Mutating a nanobody against a RelE/StbE toxin

The target is the RelE/StbE replicon stabilization toxin.

Target sequence: MKRVSVRLTPEAEKIYESLISKASHSKQEETILNAFHQKIELIKNDVHYGNPVAKRLIPSEYKTKYEVKNLFRVELPGFWRMLYTLTTGNPDIDTLVIVIDIIDHKKYDKVFGYKR

Starting nanobody sequence: QVQLVESGGGLVQAGGSLRLSCAASGRISRLRVMGWYRQAPGKQRELVAAIRYKDYTDYGDFVKGRFTISRGNAKNTVYLQMNSLSVEDTAVYYCAASTRVSFFKFGDDTDAFDYWGQGTQVTVSS

Backbone model:
Amino acid sequence: MKRVSVRLTPEAEKIYESLISKASHSKQEETILNAFHQKIELIKNDVHYGNPVAKRLIPSEYKTKYEVKNLFRVELPGFWRMLYTLTTGNPDIDTLVIVIDIIDHKKYDKVFGYKR
Amino acid sequence: QVQLVESGGGLVQAGGSLRLSCAASGRISRLRVMGWYRQAPGKQRELVAAIRYKDYTDYGDFVKGRFTISRGNAKNTVYLQMNSLSVEDTAVYYCAASTRVSFFKFGDDTDAFDYWGQGTQVTVSS
Repeated sequence: MKRVSVRLTPEAEKIYESLISKASHSKQEETILNAFHQKIELIKNDVHYGNPVAKRLIPSEYKTKYEVKNLFRVELPGFWRMLYTLTTGNPDIDTLVIVIDIIDHKKYDKVFGYKR
Repeated sequence: QVQLVESGGGLVQAGGSLRLSCAASGRISRLRVMGWYRQAPGKQRELVAAIRYKDYTDYGDFVKGRFTISRGNAKNTVYLQMNSLSVEDTAVYYCAASTRVSFFKFGDDTDAFDYWGQGTQVTVSS
């Protein structure tokens, strides 16, 4: 039986909290939040669910701050994205999934976009 | 500061049912997750169930559909409906709550929870 643990970085946690706060008064944020929960379930069942990001395209701030060696991207409604990494060397847990960021289109372009 | 008070524990025959309740009081507006852990003698605490916004729930693997966590109308109360109980379910059941949302698979990881109740004993006789 594969043991999967899923955690959010402090930055991802702040964004998730913001979605929770807004969801009671915003159909857009509620839709994003529900989709995020659905995608977490998919990742729990298949940690390679997301689209891999080529190593050379991984933003330097993720490499520096979180020592990310791999990155996966998941599409969310409204051009939002969830970004996560896998830690494949944990002997007590088969896989640790760390959600690095949950970002809208503008922030995604800033972090990944034309800076190449 | 948050206080959690469990109720509903007791002695039950195998195959029977119990409903546990947990009421939160104090500064509860920032609570994001509530749940239940259990601990049998000589064993580590293990997740039974957790519930968060939009009724997103997580269950321990041993639950296998027998238990259901739910939230009360006032949002400061959670319930654990336990059906088809067996002697392996004998344990102290603890209510737990958190203002943080950084953990989505809670398993045996108790560090995700900031507040704990005193526990209520559930004893299942054969």

All structures, and all verdicts on whether a mutation strengthens, weakens or maintains binding, are computed rather than measured.

The first mutant combines S102→D and D108→N in the nanobody's CDR3. S102 makes a backbone-to-backbone hydrogen bond with target L8, while D108 has no stable contact. The pair is predicted to bind much more weakly than the starting design, which remains the current lead. No reliable pose emerges. An aspartate at 102 might be repelled by nearby target E13, but the two mutations cannot be separated here.

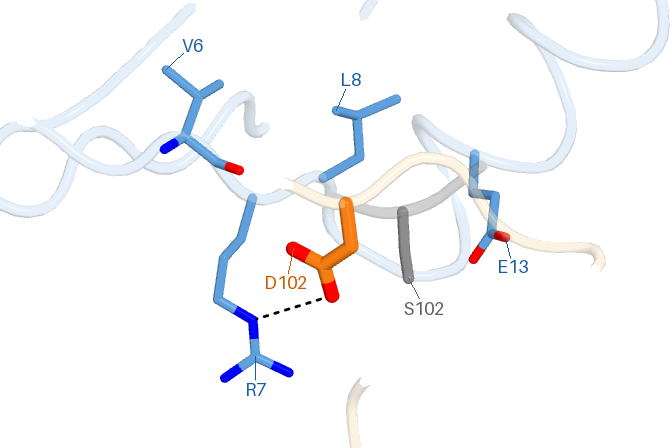
S102→D beside target V6, R7, L8 and E13, with the old side chain in gray, the new one in orange and target residues in blue. Here and below, any dashes link polar atoms that lie close in one sampled model; the text goes by what most predictions agree on, which may be fewer bonds.

Next come K54→R and D58→Y in CDR2. K54 lies against target E30 and forms a salt bridge with it, and D58 grazes target K44. Predicted affinity decreases, and the nanobody cannot be placed with confidence. Arginine keeps the positive charge, so its different shape, or the loss of an acid near target K44, may be responsible.

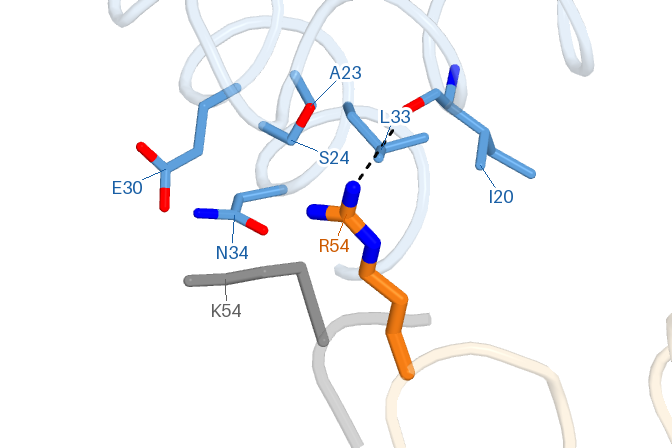
K54→R among target I20, E30, L33 and N34.

S102→N, on its own, revisits the residue whose backbone pairs with target L8. Predicted binding is essentially unchanged, and the mutation is not kept. Asparagine preserves the hydrogen bond and adds contact with target E13. That a neutral side chain of aspartate's size is tolerated supports the idea that charge was a problem in the first mutant.

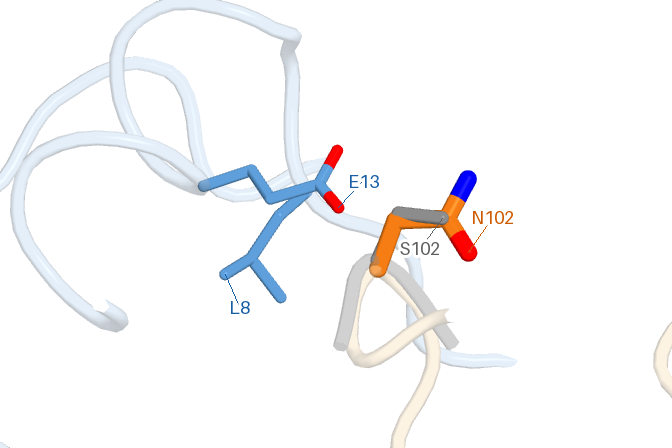
S102→N with target L8 and E13.

Another mutant joins D58→S to F104→L. D58 only skims target K44, whereas F104 nestles among target V6, L8, Y16, F36 and I40, its backbone hydrogen bonding to V6 and K44. This mutant underperforms in silico and has no dependable pose. Leucine may fill that hydrophobic patch less fully than an aromatic ring, though losing the acid at 58 could also matter.

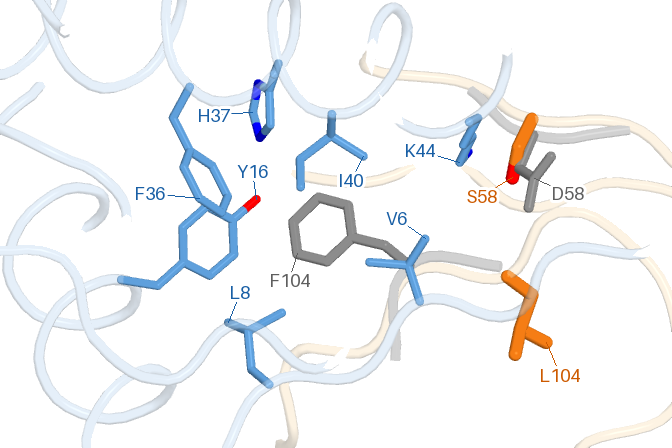
F104→L and D58→S, overlaid on the starting pose, with target V6, L8, Y16, F36, I40 and K44.

Y56→T is then paired with S102→L. In CDR2, Y56 rests against target H37 and E41 and hydrogen bonds to E41 and K44, while S102 has its backbone bond to target L8. The combination is predicted to bind more tightly and becomes the current lead.

Neither new side chain does much directly: T56 has no lasting contact, and L102 merely brushes target V6 and R7. Instead, the pose shifts. V101 gains contact with target L8, and K105 leaves target S5 to hydrogen bond with the V4 backbone and with N45. F103, formerly against target R7, now occupies the hydrophobic patch, and K54 loses its salt bridge to target E30. The gain plausibly comes from this reseating of CDR3, which cannot be assigned to either mutation alone.

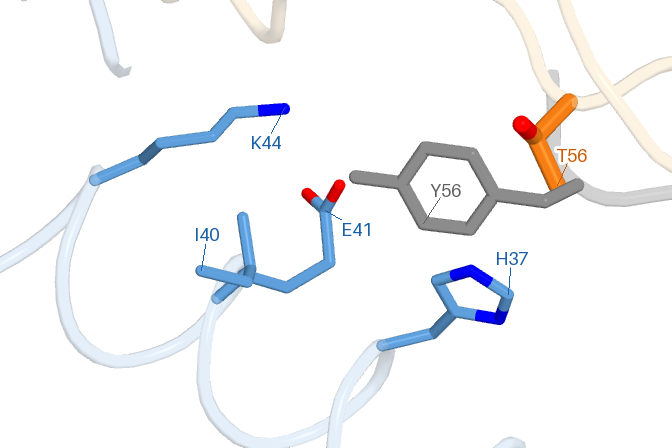
Y56→T with target H37, I40, E41 and K44.

On this lead, V101→Y enlarges a CDR3 residue that touches target L8, E13 and Y16 and hydrogen bonds to E13 through its backbone. Predicted affinity holds about level, so valine stays. Tyrosine trades target L8 for E17 and I20 and hydrogen bonds to E17. Elsewhere, D111 gains a hydrogen bond to target N90, while R32 in CDR1 loses its packing against target E17. The gains and losses appear to cancel.

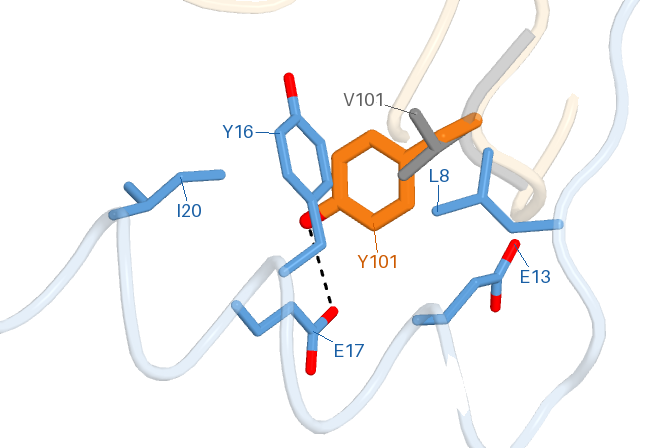
V101→Y with target L8, E13, Y16, E17 and I20.

The next mutant carries F103→Y and D111→E, both in CDR3. F103 pairs its backbone with target V6 and sets its ring against V6, F36, H37 and I40. D111 lightly touches target R7 and N90. The mutations are predicted to diminish binding sharply, leaving no trustworthy pose. A likely cause is the cost of burying a hydroxyl in a largely nonpolar site, although the longer acid at 111 may contribute.

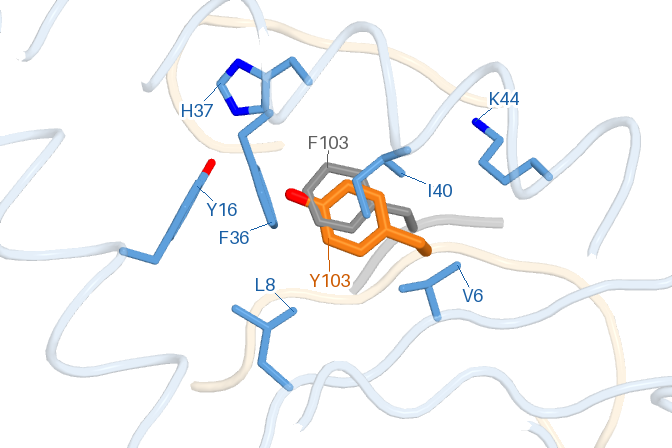
F103→Y, overlaid on the lead's pose, with target V6, L8, Y16, F36, H37 and I40.

F103→Y appears again, now with K105→E. While F103 sits in the hydrophobic patch, K105 pairs with the backbone of target V4, lies along K44 and N45, and hydrogen bonds to N45. Predicted affinity decreases steeply, again without a convincing pose. The shared tyrosine is suspect, but it is never tested alone, and reversing the charge at 105 could be damaging too.

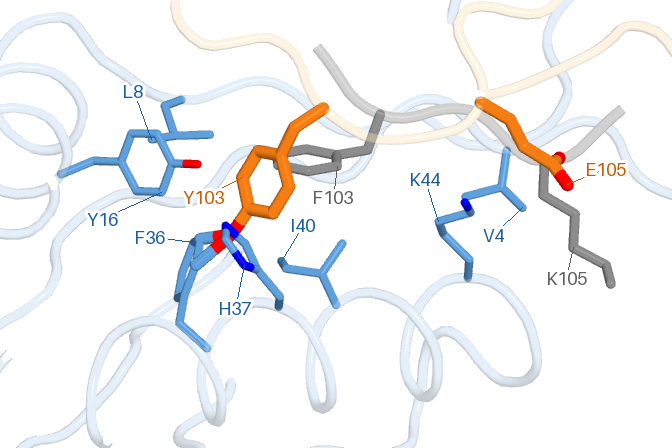
F103→Y and K105→E with target V4, Y16, F36, H37, I40 and K44.

L102→S, which restores the starting serine, comes with F106→G. L102 has only glancing contact with target V6 and R7, and F106, also in CDR3, leans on target M1. This mutant outperforms the current lead in silico, and both mutations are carried forward. S102 stays as peripheral as leucine, G106 just reaches target R3 and V4, and V101 loses contact with target L8. These contacts do not explain the gain. Glycine's flexibility may let the loop settle along the target's first strand.

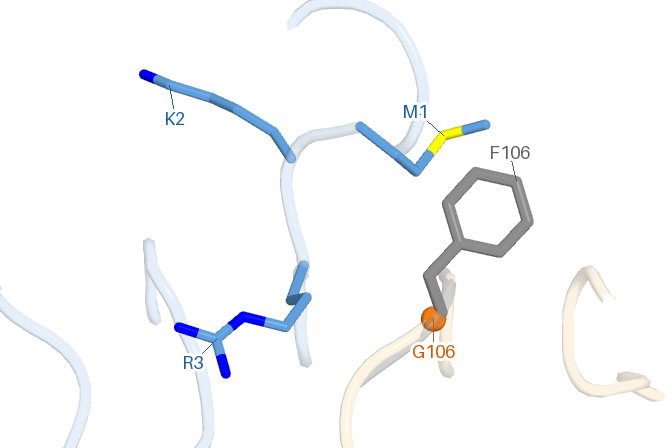
F106→G beside target M1, K2 and R3.

D108→N is now tested alone. In the present pose, D108 touches target D92 and shares a backbone hydrogen bond with it, bringing their negative charges close. The mutation is predicted to boost binding and joins the current lead. Asparagine keeps both the packing and the hydrogen bond, so relief of charge repulsion is the likely reason. In the first mutant, this same mutation was accompanied by S102→D and made in a design where position 108 had no steady partner.

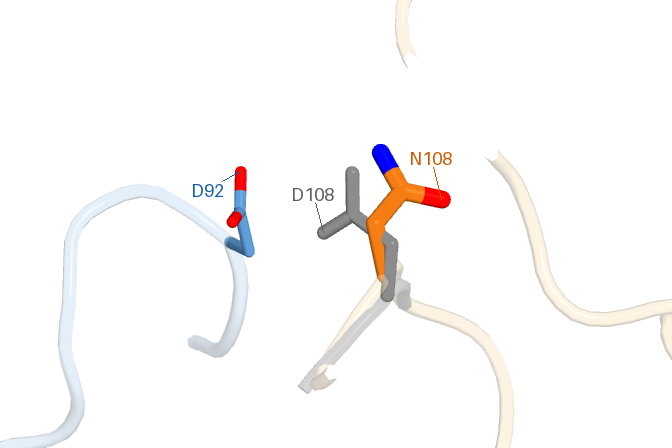
D108→N next to target D92.

D109→G removes the neighboring acid, which contacts target S5 and I93, hydrogen bonds to S5 and forms a salt bridge with R7. The mutant is predicted to bind more weakly. Glycine scarcely reaches target R7 and I93, and a new salt bridge from D111 to target R7 apparently fails to compensate. Adjacent aspartates can thus play opposite roles when one faces an acid and the other a base.

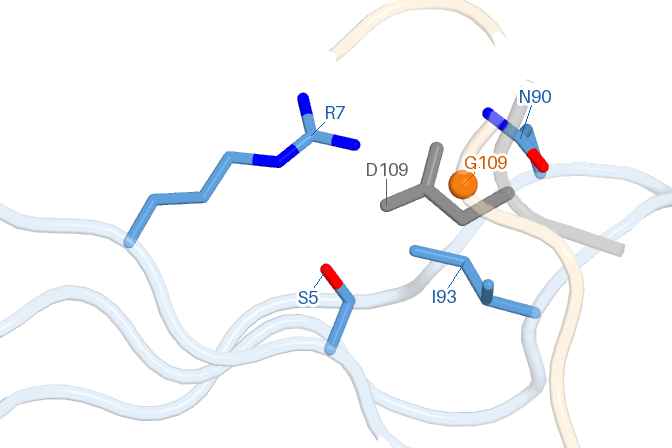
D109→G with target S5, R7, N90 and I93.

Y53→V and S102→M follow. Y53, in CDR2, rests on target I20, and S102 sits at the fringe of target V6 and R7. Together they underperform in silico. Valine makes no consistent contact and methionine remains marginal, although F103 gains contact with target Y16. Lost packing against target I20 may play a part, but so may the bulkier residue at 102.

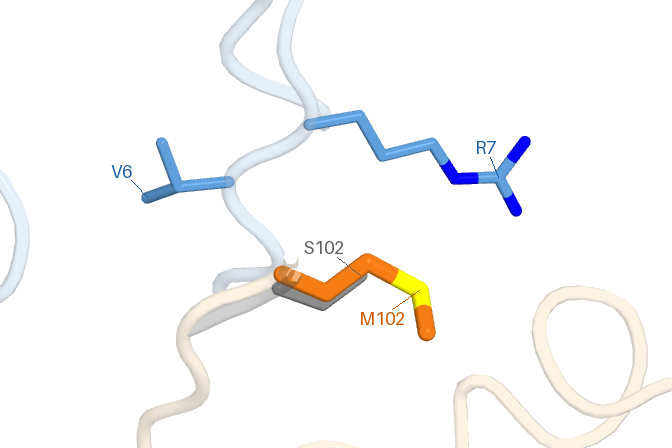
S102→M near target V6 and R7.

Y53→F takes only the hydroxyl from the ring that meets target I20. It makes little difference to predicted affinity, and the lead keeps tyrosine. Phenylalanine has no persistent contact, and framework residue D61 parts from target M1. Neither lost contact therefore seems essential.

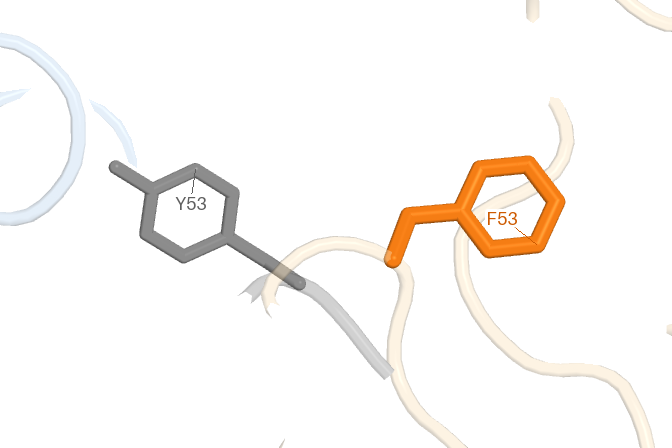
Y53→F, with the lead overlaid on the mutant's pose and no target residue close enough to draw.

Y53→H is combined with F104→Y. Y53 touches target I20, while F104, in the shifted pose, offers only a backbone hydrogen bond to target K44. A large decrease in predicted affinity follows, with no well-defined pose. The lead's contacts do not account for so large an effect. Both replacements add polarity to a ring, which either site might tolerate poorly.

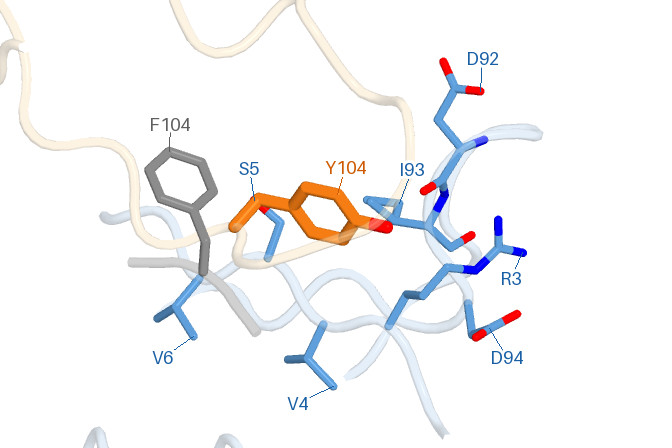
F104→Y, overlaid on the lead's pose, with target R3, V4, S5, V6, D92, I93 and D94.

S102→V and G106→E alter two lightly engaged residues, S102 near target V6 and R7 and G106 near target R3 and V4. The mutant is predicted to bind far more weakly. Valine only grazes target S5, V6 and R7, while glutamate settles against target M1 and R3, so added contact is no guarantee of improvement. The loop may need glycine's freedom at 106, or may accommodate a beta-branched residue poorly at 102.

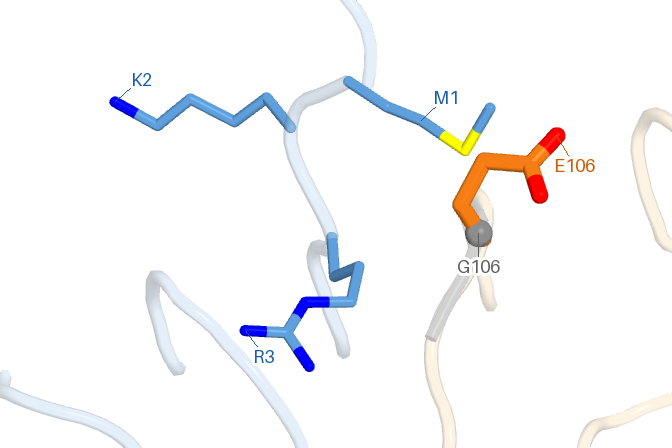
G106→E beside target M1, K2 and R3.

D58→Y is paired with K105→Q. D58 now forms a salt bridge with target K44, though it also lies near acidic E41. K105 runs along target K44 and N45 and hydrogen bonds to N45 and the V4 backbone. The pair is predicted to diminish binding greatly. Tyrosine finds no stable partner, glutamine keeps the hydrogen bonds but loses packing against target N45, and D61 leaves target M1. The missing salt bridge, the missing lysine charge, or both could explain the drop.

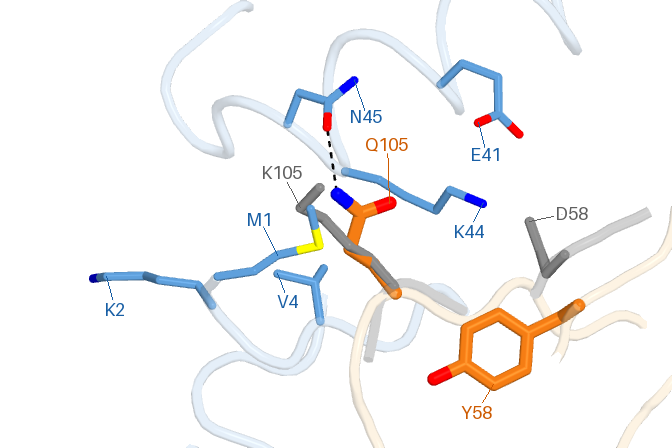
K105→Q and D58→Y with target M1, V4, E41, K44 and N45.

The best design of the series carries Y56→T, F106→G and D108→N, with position 102 back to serine. It is predicted to bind much more tightly than the start, and its interface is modelled with confidence.

Final sequence: QVQLVESGGGLVQAGGSLRLSCAASGRISRLRVMGWYRQAPGKQRELVAAIRYKDTTDYGDFVKGRFTISRGNAKNTVYLQMNSLSVEDTAVYYCAASTRVSFFKGGNDTDAFDYWGQGTQVTVSS

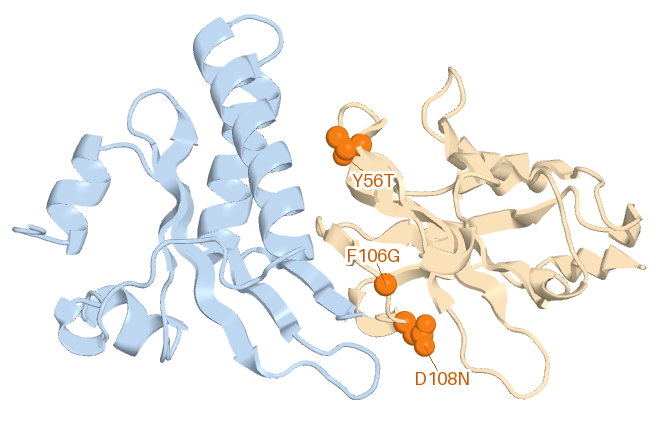
The whole final complex, with the target in pale blue, the nanobody in pale orange and side chains that differ from the start as orange spheres.

Against this target, the predictions favor a CDR3 that lies along the first strand, with the backbones of F103 and K105 bonded to target V6 and V4. They favor phenylalanine at 103 for the patch formed by target V6, L8, F36, H37 and I40, and lysine at 105 beside target K44 and N45. Charges are best matched locally, with neutral asparagine at 108 against target D92 and aspartate at 109 against target R7. Support comes from D58 facing target K44, R32 facing target E17, and valine or tyrosine at 101 against target E13 and Y16. Small residues at 56 and 106 accompany predicted gains, though neither is tested alone.

The predictions argue against an acid at 108 and against stripping the side chain from 109. On the less certain evidence of paired mutations, they also discourage tyrosine at 103 or 104, acids at 102, 105 or 106, and replacing D58.